A nanobody against a ComEA family DNA-binding protein

The starting design was a nanobody of 122 residues, modelled with all three CDR loops against a patch of helix and loop on a ComEA family DNA-binding protein from Mycobacteriales. Every structure here was computed, and every statement about binding was inferred from those structures, with nothing measured.

The target sequence, possibly one domain of the protein: DDGEQIGVGLAPVPGQPPVLGSSVAAGSTPAPKPPPGPGAAKAKPKTGDAVDLNTATVQELDALPGVGPVTAAAIVAWRQTNGRFTSVDQLADVEGIGPARLEKLRALVRV

The starting nanobody: QVQLQESGGGLVQAGGSLRLSCAASGNIDRIFRAGWYRQAPGKERELVAGIGLYGTTKYADSVKGRFTISRDNAKNTVYLQMNSLKPEDTAVYYCAVTPNGSSYSPGEFQYWGQGTQVTVSS

Modelled complex:
């Protein structure tokens, strides 16, 4: 787990869902800084160009294929609510990302 | 062919609890997203709770803090624990699952249960 905790971008207020859905993190807090992870290298080579899901800005995430501003904001909201990504697989739980998109993103992101 | 078997509904007094279960059987690869919806008479069907493949949950504001969705992937079963029930929770509750949907919009769900009645009396 090599994620870096970033500050809030589009954090929902406690008790109010973001406009994107009914998901709400009552008691949402700024996530603590995550520890650096073990080698997040996957079998496929990722030469350090991969976007770090835990530190990337909405702008950097928006540059990913099939990830627009709404989905990029949902990725940031997810880590603010859930603390941090510990596996790329967790993108499956982000609204806007289905199985096909997840498979295309695996080579482009890291935790 | 996938079938969803809902159970656990019934009549309960306000303040009580019920646990709904939704077991999926048949040729389902995996449950990518699951949800519980409800529809009261004269109202539109609304999402009550949703759960993703890796456990991220989503709740309607009206049930947050009282209801908990969970899943058991080994049994292909989704649960809704309903505590502190109110008469306003009275509705038919529907389980929905999808192997591939990207959101909790009803159109993203490929399989739906028949519905189970929950009635909360004062």
């Amino acid at each position: 787990d090599d994620g870096e905790q970033i500050g809030v971008g589009l954090a929902p207020v406690p008790g109010q869902p973001p406009v994107l859905g009914s998901s709400v993190a009552a008691g949402s807090t700024p996530a603590p800084k995550p520890p650096p992870g073990p080698g997040a290298a996957k079998a496929k080579p990722k030469t350090g160009d991969a976007v770090d899901l835990n530190t990337a800005t909405v702008q950097e995430l928006d540059a990913l294929p099939g990830v627009g501003p709404v989905t990029a904001a949902a990725i940031v909201a997810w880590r603010q609510t859930n603390g941090r990504f510990t596996s790329v697989d967790q993108l499956a739980d982000v609204e806007g990302i289905g199985p096909a998109r997840l498979e295309k993103l695996r080579a482009l992101v890291r935790v | 062919q996938v079938q969803l078997q809902e159970s656990g509904g019934g009549l309960v007094q306000a303040g009580g609890s019920l646990r709904l279960s939704c077991a999926a059987s048949g040729n389902i690869d995996r449950i990518f997203r699951a949800g519980w919806y409800r529809q009261a008479p004269g109202k539109e069907r609304e999402l009550v709770a949703g759960i993703g493949l890796y456990g991220t949950t989503k709740y309607a504001d009206s049930v947050k803090g009282r209801f908990t969705i969970s899943r058991d992937n080994a049994k292909n079963t989704v649960y809704l624990q309903m505590n502190s029930l109110k008469p306003e929770d009275t509705a038919v509750y529907y389980c929905a699952v999808t192997p591939n949907g990207s959101s909790y919009s009803p159109g993203e769900f490929q399989y739906w249960g028949q519905g189970t009645q929950v009635t909360v009396s004062s």

Numbering runs sequentially along each chain, without an antibody scheme. The binder's CDR1 lay against target residues Ala92 to Pro99, while CDR2 gathered around the target's helical Asp93 and reached Trp78, Asp89 and Glu95. CDR3 rested on the stretch from Glu95 to Pro99. Each new design was made from the best design so far and compared with it.

Swapping in Y104Q left the binder a far weaker predicted binder of the target. Tyr104, in CDR3, had packed against the target's Glu95, and with glutamine there the complex could not be modelled reliably. A flexible amide may have been a poor substitute for the broad face of a ring.

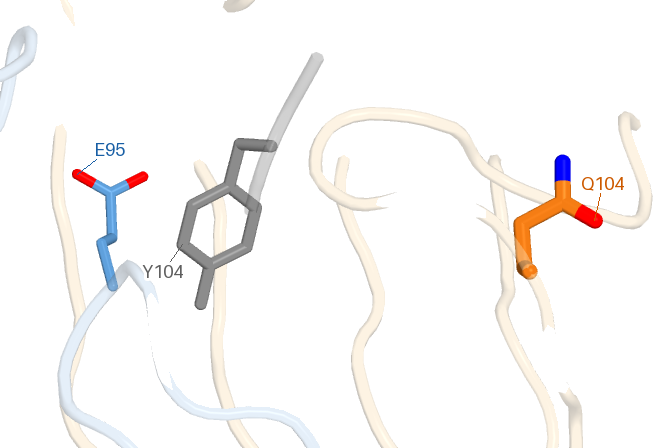
Y104Q overlaid on the earlier pose beside Glu95, with the old side chain gray, the new one orange and target residues blue. Dashes in these pictures mark polar contacts in a single prediction; a bond that most other predictions lack is treated as absent in the text.

Bearing K58S, the binder was predicted to bind less strongly. Lys58, in CDR2, had lain against the target's Glu95 and formed a salt bridge with it, whereas the short, uncharged serine made no lasting contact. The binder's Tyr104 also lost its contact with Glu95, suggesting that the lysine helped hold the glutamate against the ring.

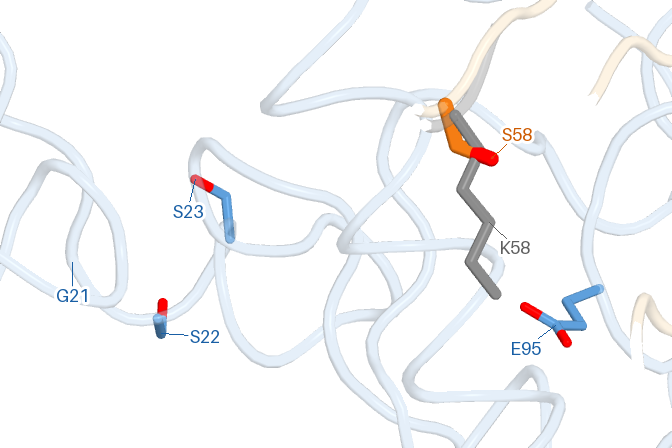
K58S with target residues Gly21, Ser22, Ser23 and Glu95.

As a variant of the starting design, T56R+N100V+S102G was a much weaker binder in the prediction. In CDR2, Thr56 had hydrogen-bonded to the target's Trp78 and Asp93. In CDR3, Asn100 had rested on target Pro99, and Ser102 had made a backbone hydrogen bond with Gly96. No dependable pose emerged. Arginine may have been too bulky, or glycine too flexible, but the effects could not be separated.

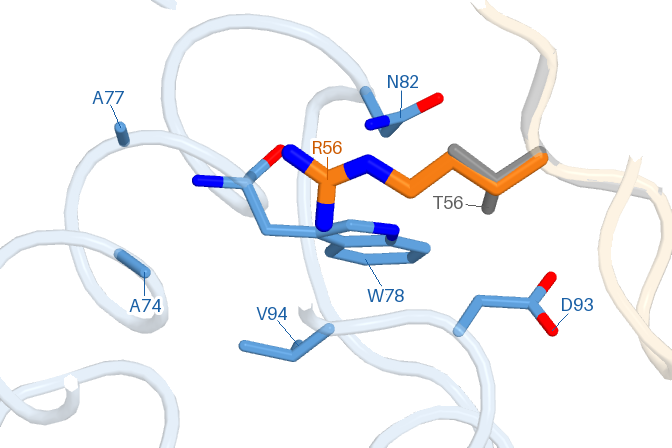
T56R overlaid on the earlier pose, near target residues Trp78, Asn82 and Asp93.

The predicted outcome of Y104K was a large loss of binding. A lysine might have paired with the target's Glu95, yet the model found no convincing placement for the binder. Together with the glutamine result, this suggested that the tyrosine's shape mattered in a way that an opposite charge could not replace.

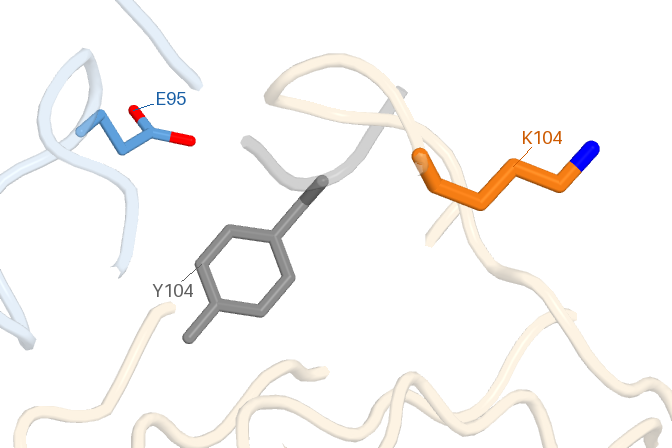
Y104K overlaid on the earlier pose beside the target's Glu95.

Introducing R33L made the binder far weaker in the model. Arg33, in CDR1, had hydrogen-bonded to the target backbone at Ala92, Val94 and Ile97. An arginine can donate to several carbonyl oxygens at once, while a leucine side chain has no donors, which probably explained why the binder no longer docked convincingly.

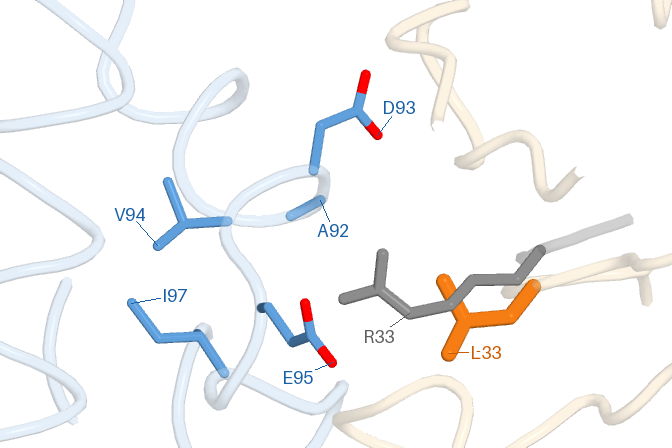
R33L with target residues Ala92, Val94, Ile97 and their neighbours.

With Y54H+T56L+K58N, the binder was expected to bind much less strongly. These mutations replaced the CDR2 tyrosine lying on the target's Asp89, Ala92 and Asp93, the threonine bonded to Trp78 and Asp93, and the lysine paired with Glu95. The resulting pose was too uncertain to read. Losing the lysine had already been costly, but no single mutation could be blamed here.

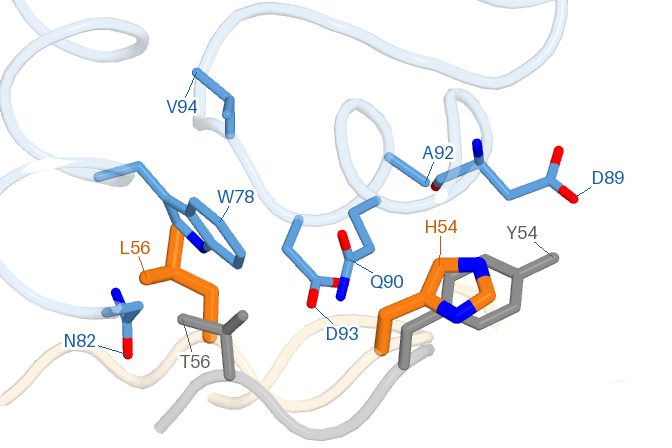
Y54H and T56L with target residues Trp78, Asp89, Ala92 and Asp93.

The Y54F+S102T+Y104Q design was a far weaker predicted binder, again without a reliable pose. It removed the hydroxyl from the binder's Tyr54 and added a branch at position 102, next to the target's Gly96 and Ile97. Because Y104Q alone had caused a similar loss, the result said little about either change.

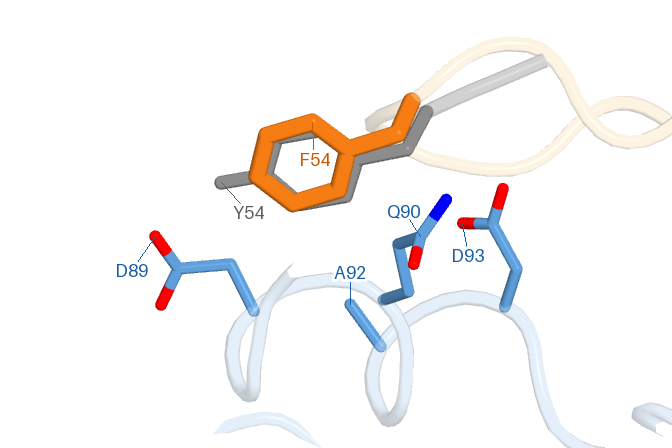
Y54F with target residues Asp89, Gln90, Ala92 and Asp93.

The outcome of Y59H was no real change in predicted binding. Although position 59 followed Lys58 in CDR2, neither tyrosine nor histidine there kept any regular contact with the target. The starting design remained the best design so far.

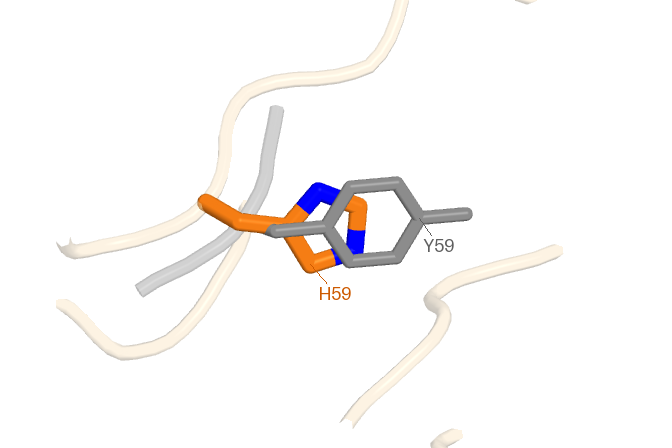
Y59H, with no target residue close enough to be drawn.

Swapping in R33M+Y54K+T56H left the binder much weaker by prediction, with no trustworthy complex. Methionine could not reproduce Arg33's hydrogen bonds to the target backbone, and CDR2 simultaneously lost the ring and the small hydroxyl side chain that had flanked the target's Asp93. The loss resembled that of R33L, though any of these mutations might have contributed.

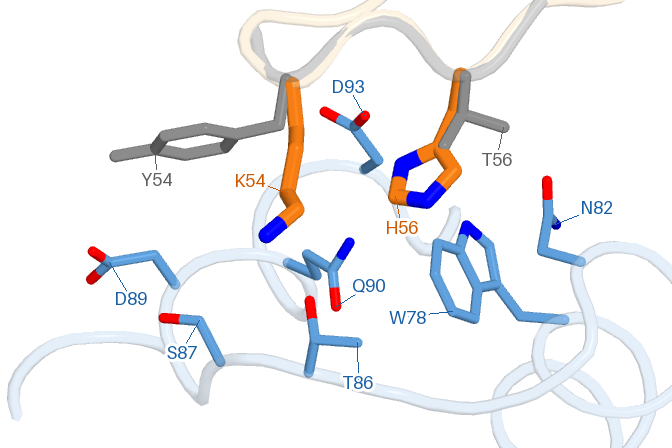
Y54K and T56H overlaid on the earlier pose, near target residues Trp78, Asn82, Asp89 and Asp93.

Carrying R30Y+Y59S+Y104H, the binder was computed to bind far less strongly, and its placement became uncertain. Arg30, in CDR1, had only grazed the target's Pro99, and Tyr59 had stood clear of the interface. That made the loss of Tyr104 against the target's Glu95 the likeliest cause, although histidine was not tested there alone.

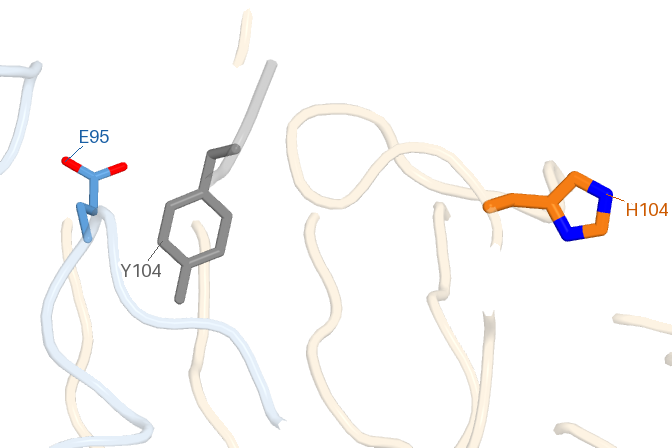
Y104H overlaid on the earlier pose beside the target's Glu95.

As a variant of the starting design, R33W+Y54H+T56L was a much weaker predicted binder and gave no credible pose. A rigid tryptophan seemed unlikely to reach the target carbonyls as Arg33 had, and leucine lacked the hydroxyl that Thr56 had offered to Trp78 and Asp93. The histidine's own effect could not be read from this combination.

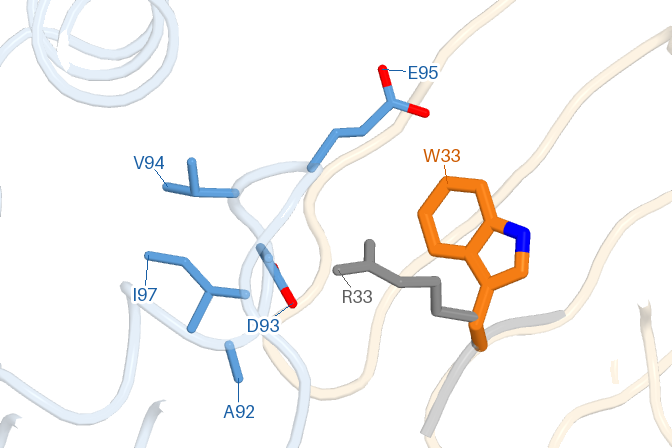
R33W overlaid on the earlier pose, near target residues Ala92, Val94 and Ile97.

The computed outcome of T56I was a large loss of binding, with the docking no longer well defined. Isoleucine kept threonine's branched shape but put an ethyl group where the hydroxyl had been. The site between the target's Trp78 and Asp93 therefore seemed to need hydrogen bonding, a small side chain, or both.

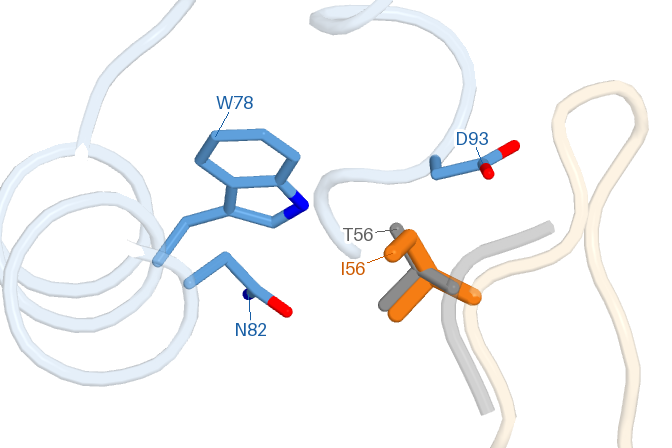
T56I with target residues Trp78, Asn82 and Asp93.

Introducing Y54N+T56I+N100L gave a far weaker binder in the prediction, and no pose worth interpreting. Asparagine removed the ring from beside the target's Asp89, and leucine put a hydrophobic group near Pro99. T56I was enough to account for the loss, so both changes remained unjudged.

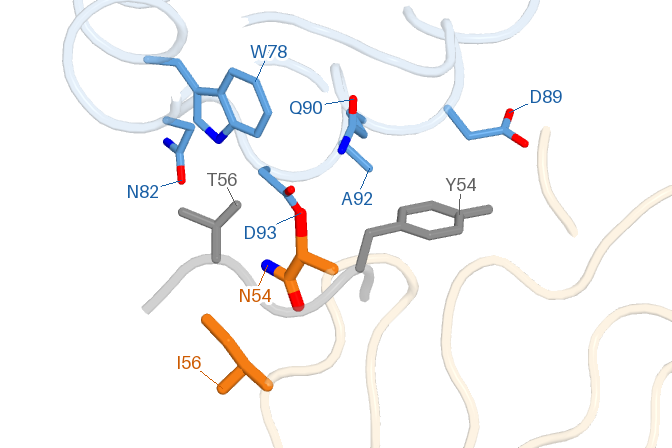
Y54N and T56I with target residues Trp78, Asn82, Asp89 and Asp93.

Bearing Y54H alone, the binder was predicted to bind more strongly. The histidine still lay against the target's Asp89 and Asp93 and kept the backbone hydrogen bond to Asp93. It gave up the tyrosine's contact with Ala92, which the binder's Leu53 now touched, and gained a hydrogen bond to the backbone of Asp89. The shorter ring apparently placed a donor where the target could use it, implying that the earlier designs containing Y54H had suffered from their other mutations. This became the best design so far.

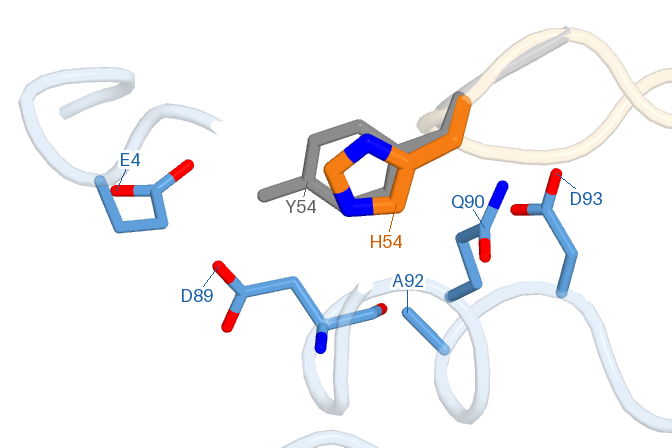
Y54H near target residues Asp89, Ala92 and Asp93, with the old binder overlaid on the new pose.

Built on that design, L53M+T56I+Y104V was a far weaker predicted binder whose position could not be pinned down. It changed the leucine on the target's Ala92, the threonine at Trp78 and Asp93, and the tyrosine on Glu95. Positions 56 and 104 had each proved sensitive already, so little was learned about the methionine.

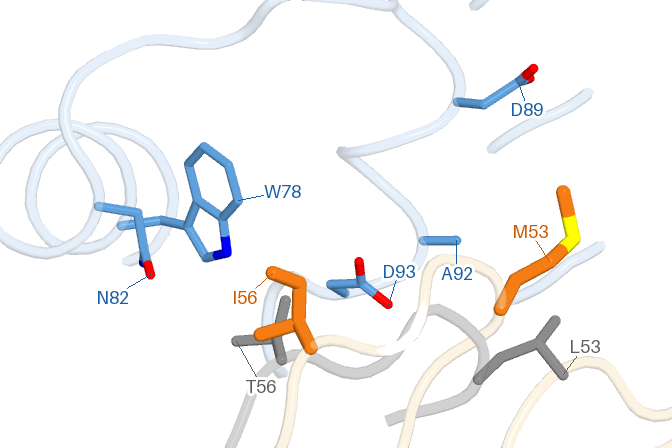
T56I and L53M with target residues Trp78, Asp89, Ala92 and Asp93.

The outcome of G52A was a gain in predicted binding. Gly52, in CDR2, had scarcely reached the target's Asp93, whereas alanine packed against it. The added methyl group probably filled a small gap, and may also have steadied the loop. The mutation was carried forward with Y54H.

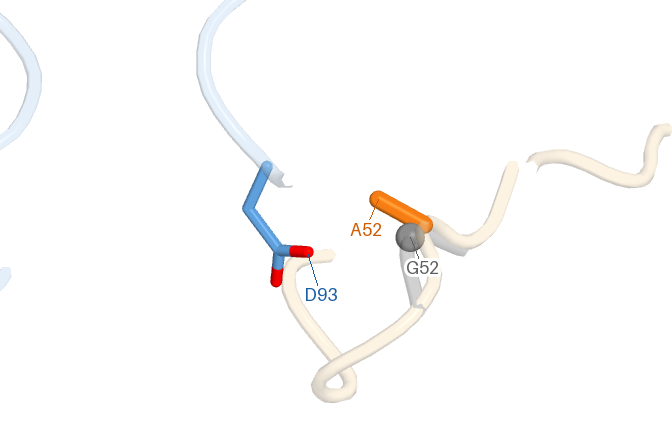
G52A beside the target's Asp93.

Swapping in F32W+N100D+S102A left the binder a stronger predicted binder of the target. In CDR1, tryptophan covered the target's Ala92, Gly98 and Pro99 as phenylalanine had, and added a hydrogen bond to the backbone of Ile97, presumably through its indole NH. In CDR3, Asp100 still rested on Pro99, while Ala102 kept the backbone bond with Gly96 and the packing against Gly96 and Ile97. The new bond was a plausible source of the gain, but no design isolated it. All three mutations joined the best design so far.

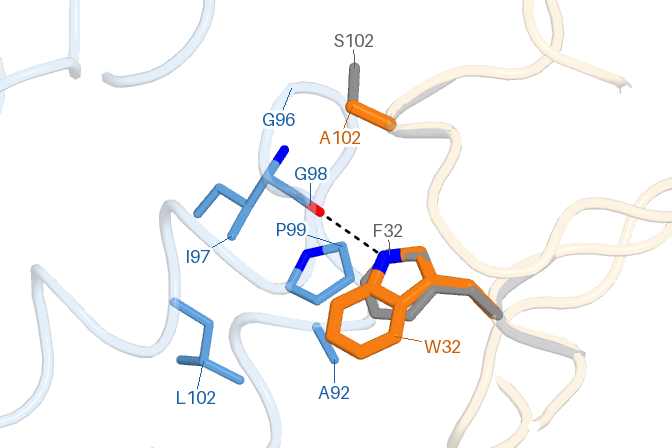
F32W and S102A near target residues Ala92, Gly96, Ile97, Gly98 and Pro99, with the old binder overlaid on the new pose.

With G55S, the binder was expected to bind with about the same strength. This CDR2 position hydrogen-bonded to the target's Asp93 through its backbone, which serine did just as glycine had. The side chain added no contact, and the mutation was not kept.

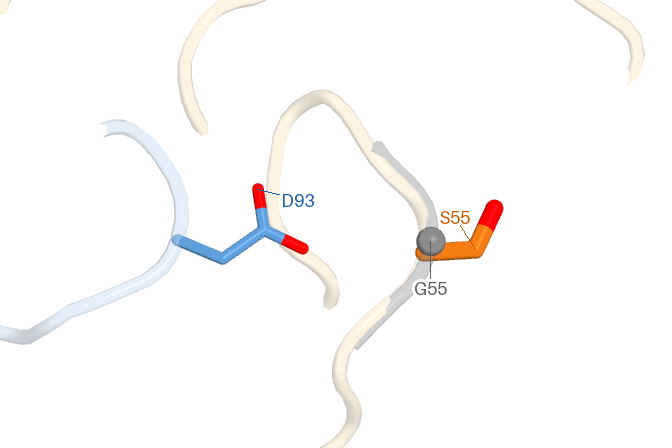
G55S beside the target's Asp93.

The best design overall carried F32W+G52A+Y54H+N100D+S102A. It was predicted to bind far better than the starting design, and its interface was modelled with confidence.

Its sequence: QVQLQESGGGLVQAGGSLRLSCAASGNIDRIWRAGWYRQAPGKERELVAGIALHGTTKYADSVKGRFTISRDNAKNTVYLQMNSLKPEDTAVYYCAVTPDGASYSPGEFQYWGQGTQVTVSS

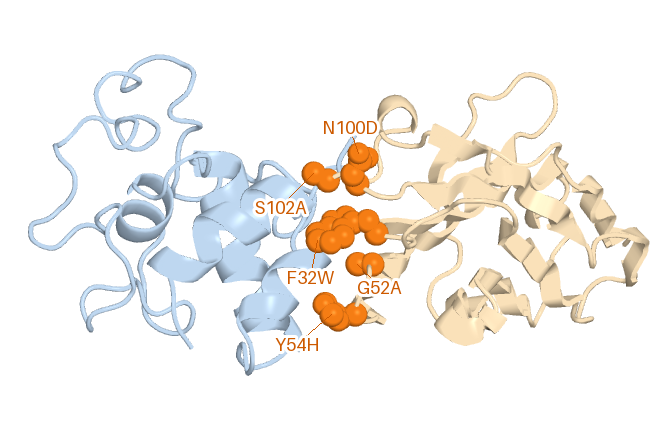
The final complex, with the target pale blue, the binder pale orange and the side chains that differ from the start as orange spheres.

What the predictions favored against this target was a close fit around Asp93 and hydrogen bonds to exposed backbone. Binder positions 53 to 56 engaged Asp93 through their own backbone, with alanine at 52 packed alongside. Threonine suited position 56, where it also bonded to the target's Trp78, and histidine suited 54, where it reached the backbone of Asp89. Arginine was preferred at 33 for the target backbone at Ala92, Val94 and Ile97, while the target's Glu95 called for both lysine at 58 and tyrosine at 104.

Over the target's Gly96 to Pro99, the models favored tryptophan at binder position 32, aspartate at 100 and alanine at 102, though only as a set. Positions 55 and 59 each tolerated the one substitution tested alone. The predictions argued against hydrophobic replacements for Arg33, larger side chains lacking a hydroxyl at 56, removing the charge at 58, and trading Tyr104 for a flexible polar or charged residue.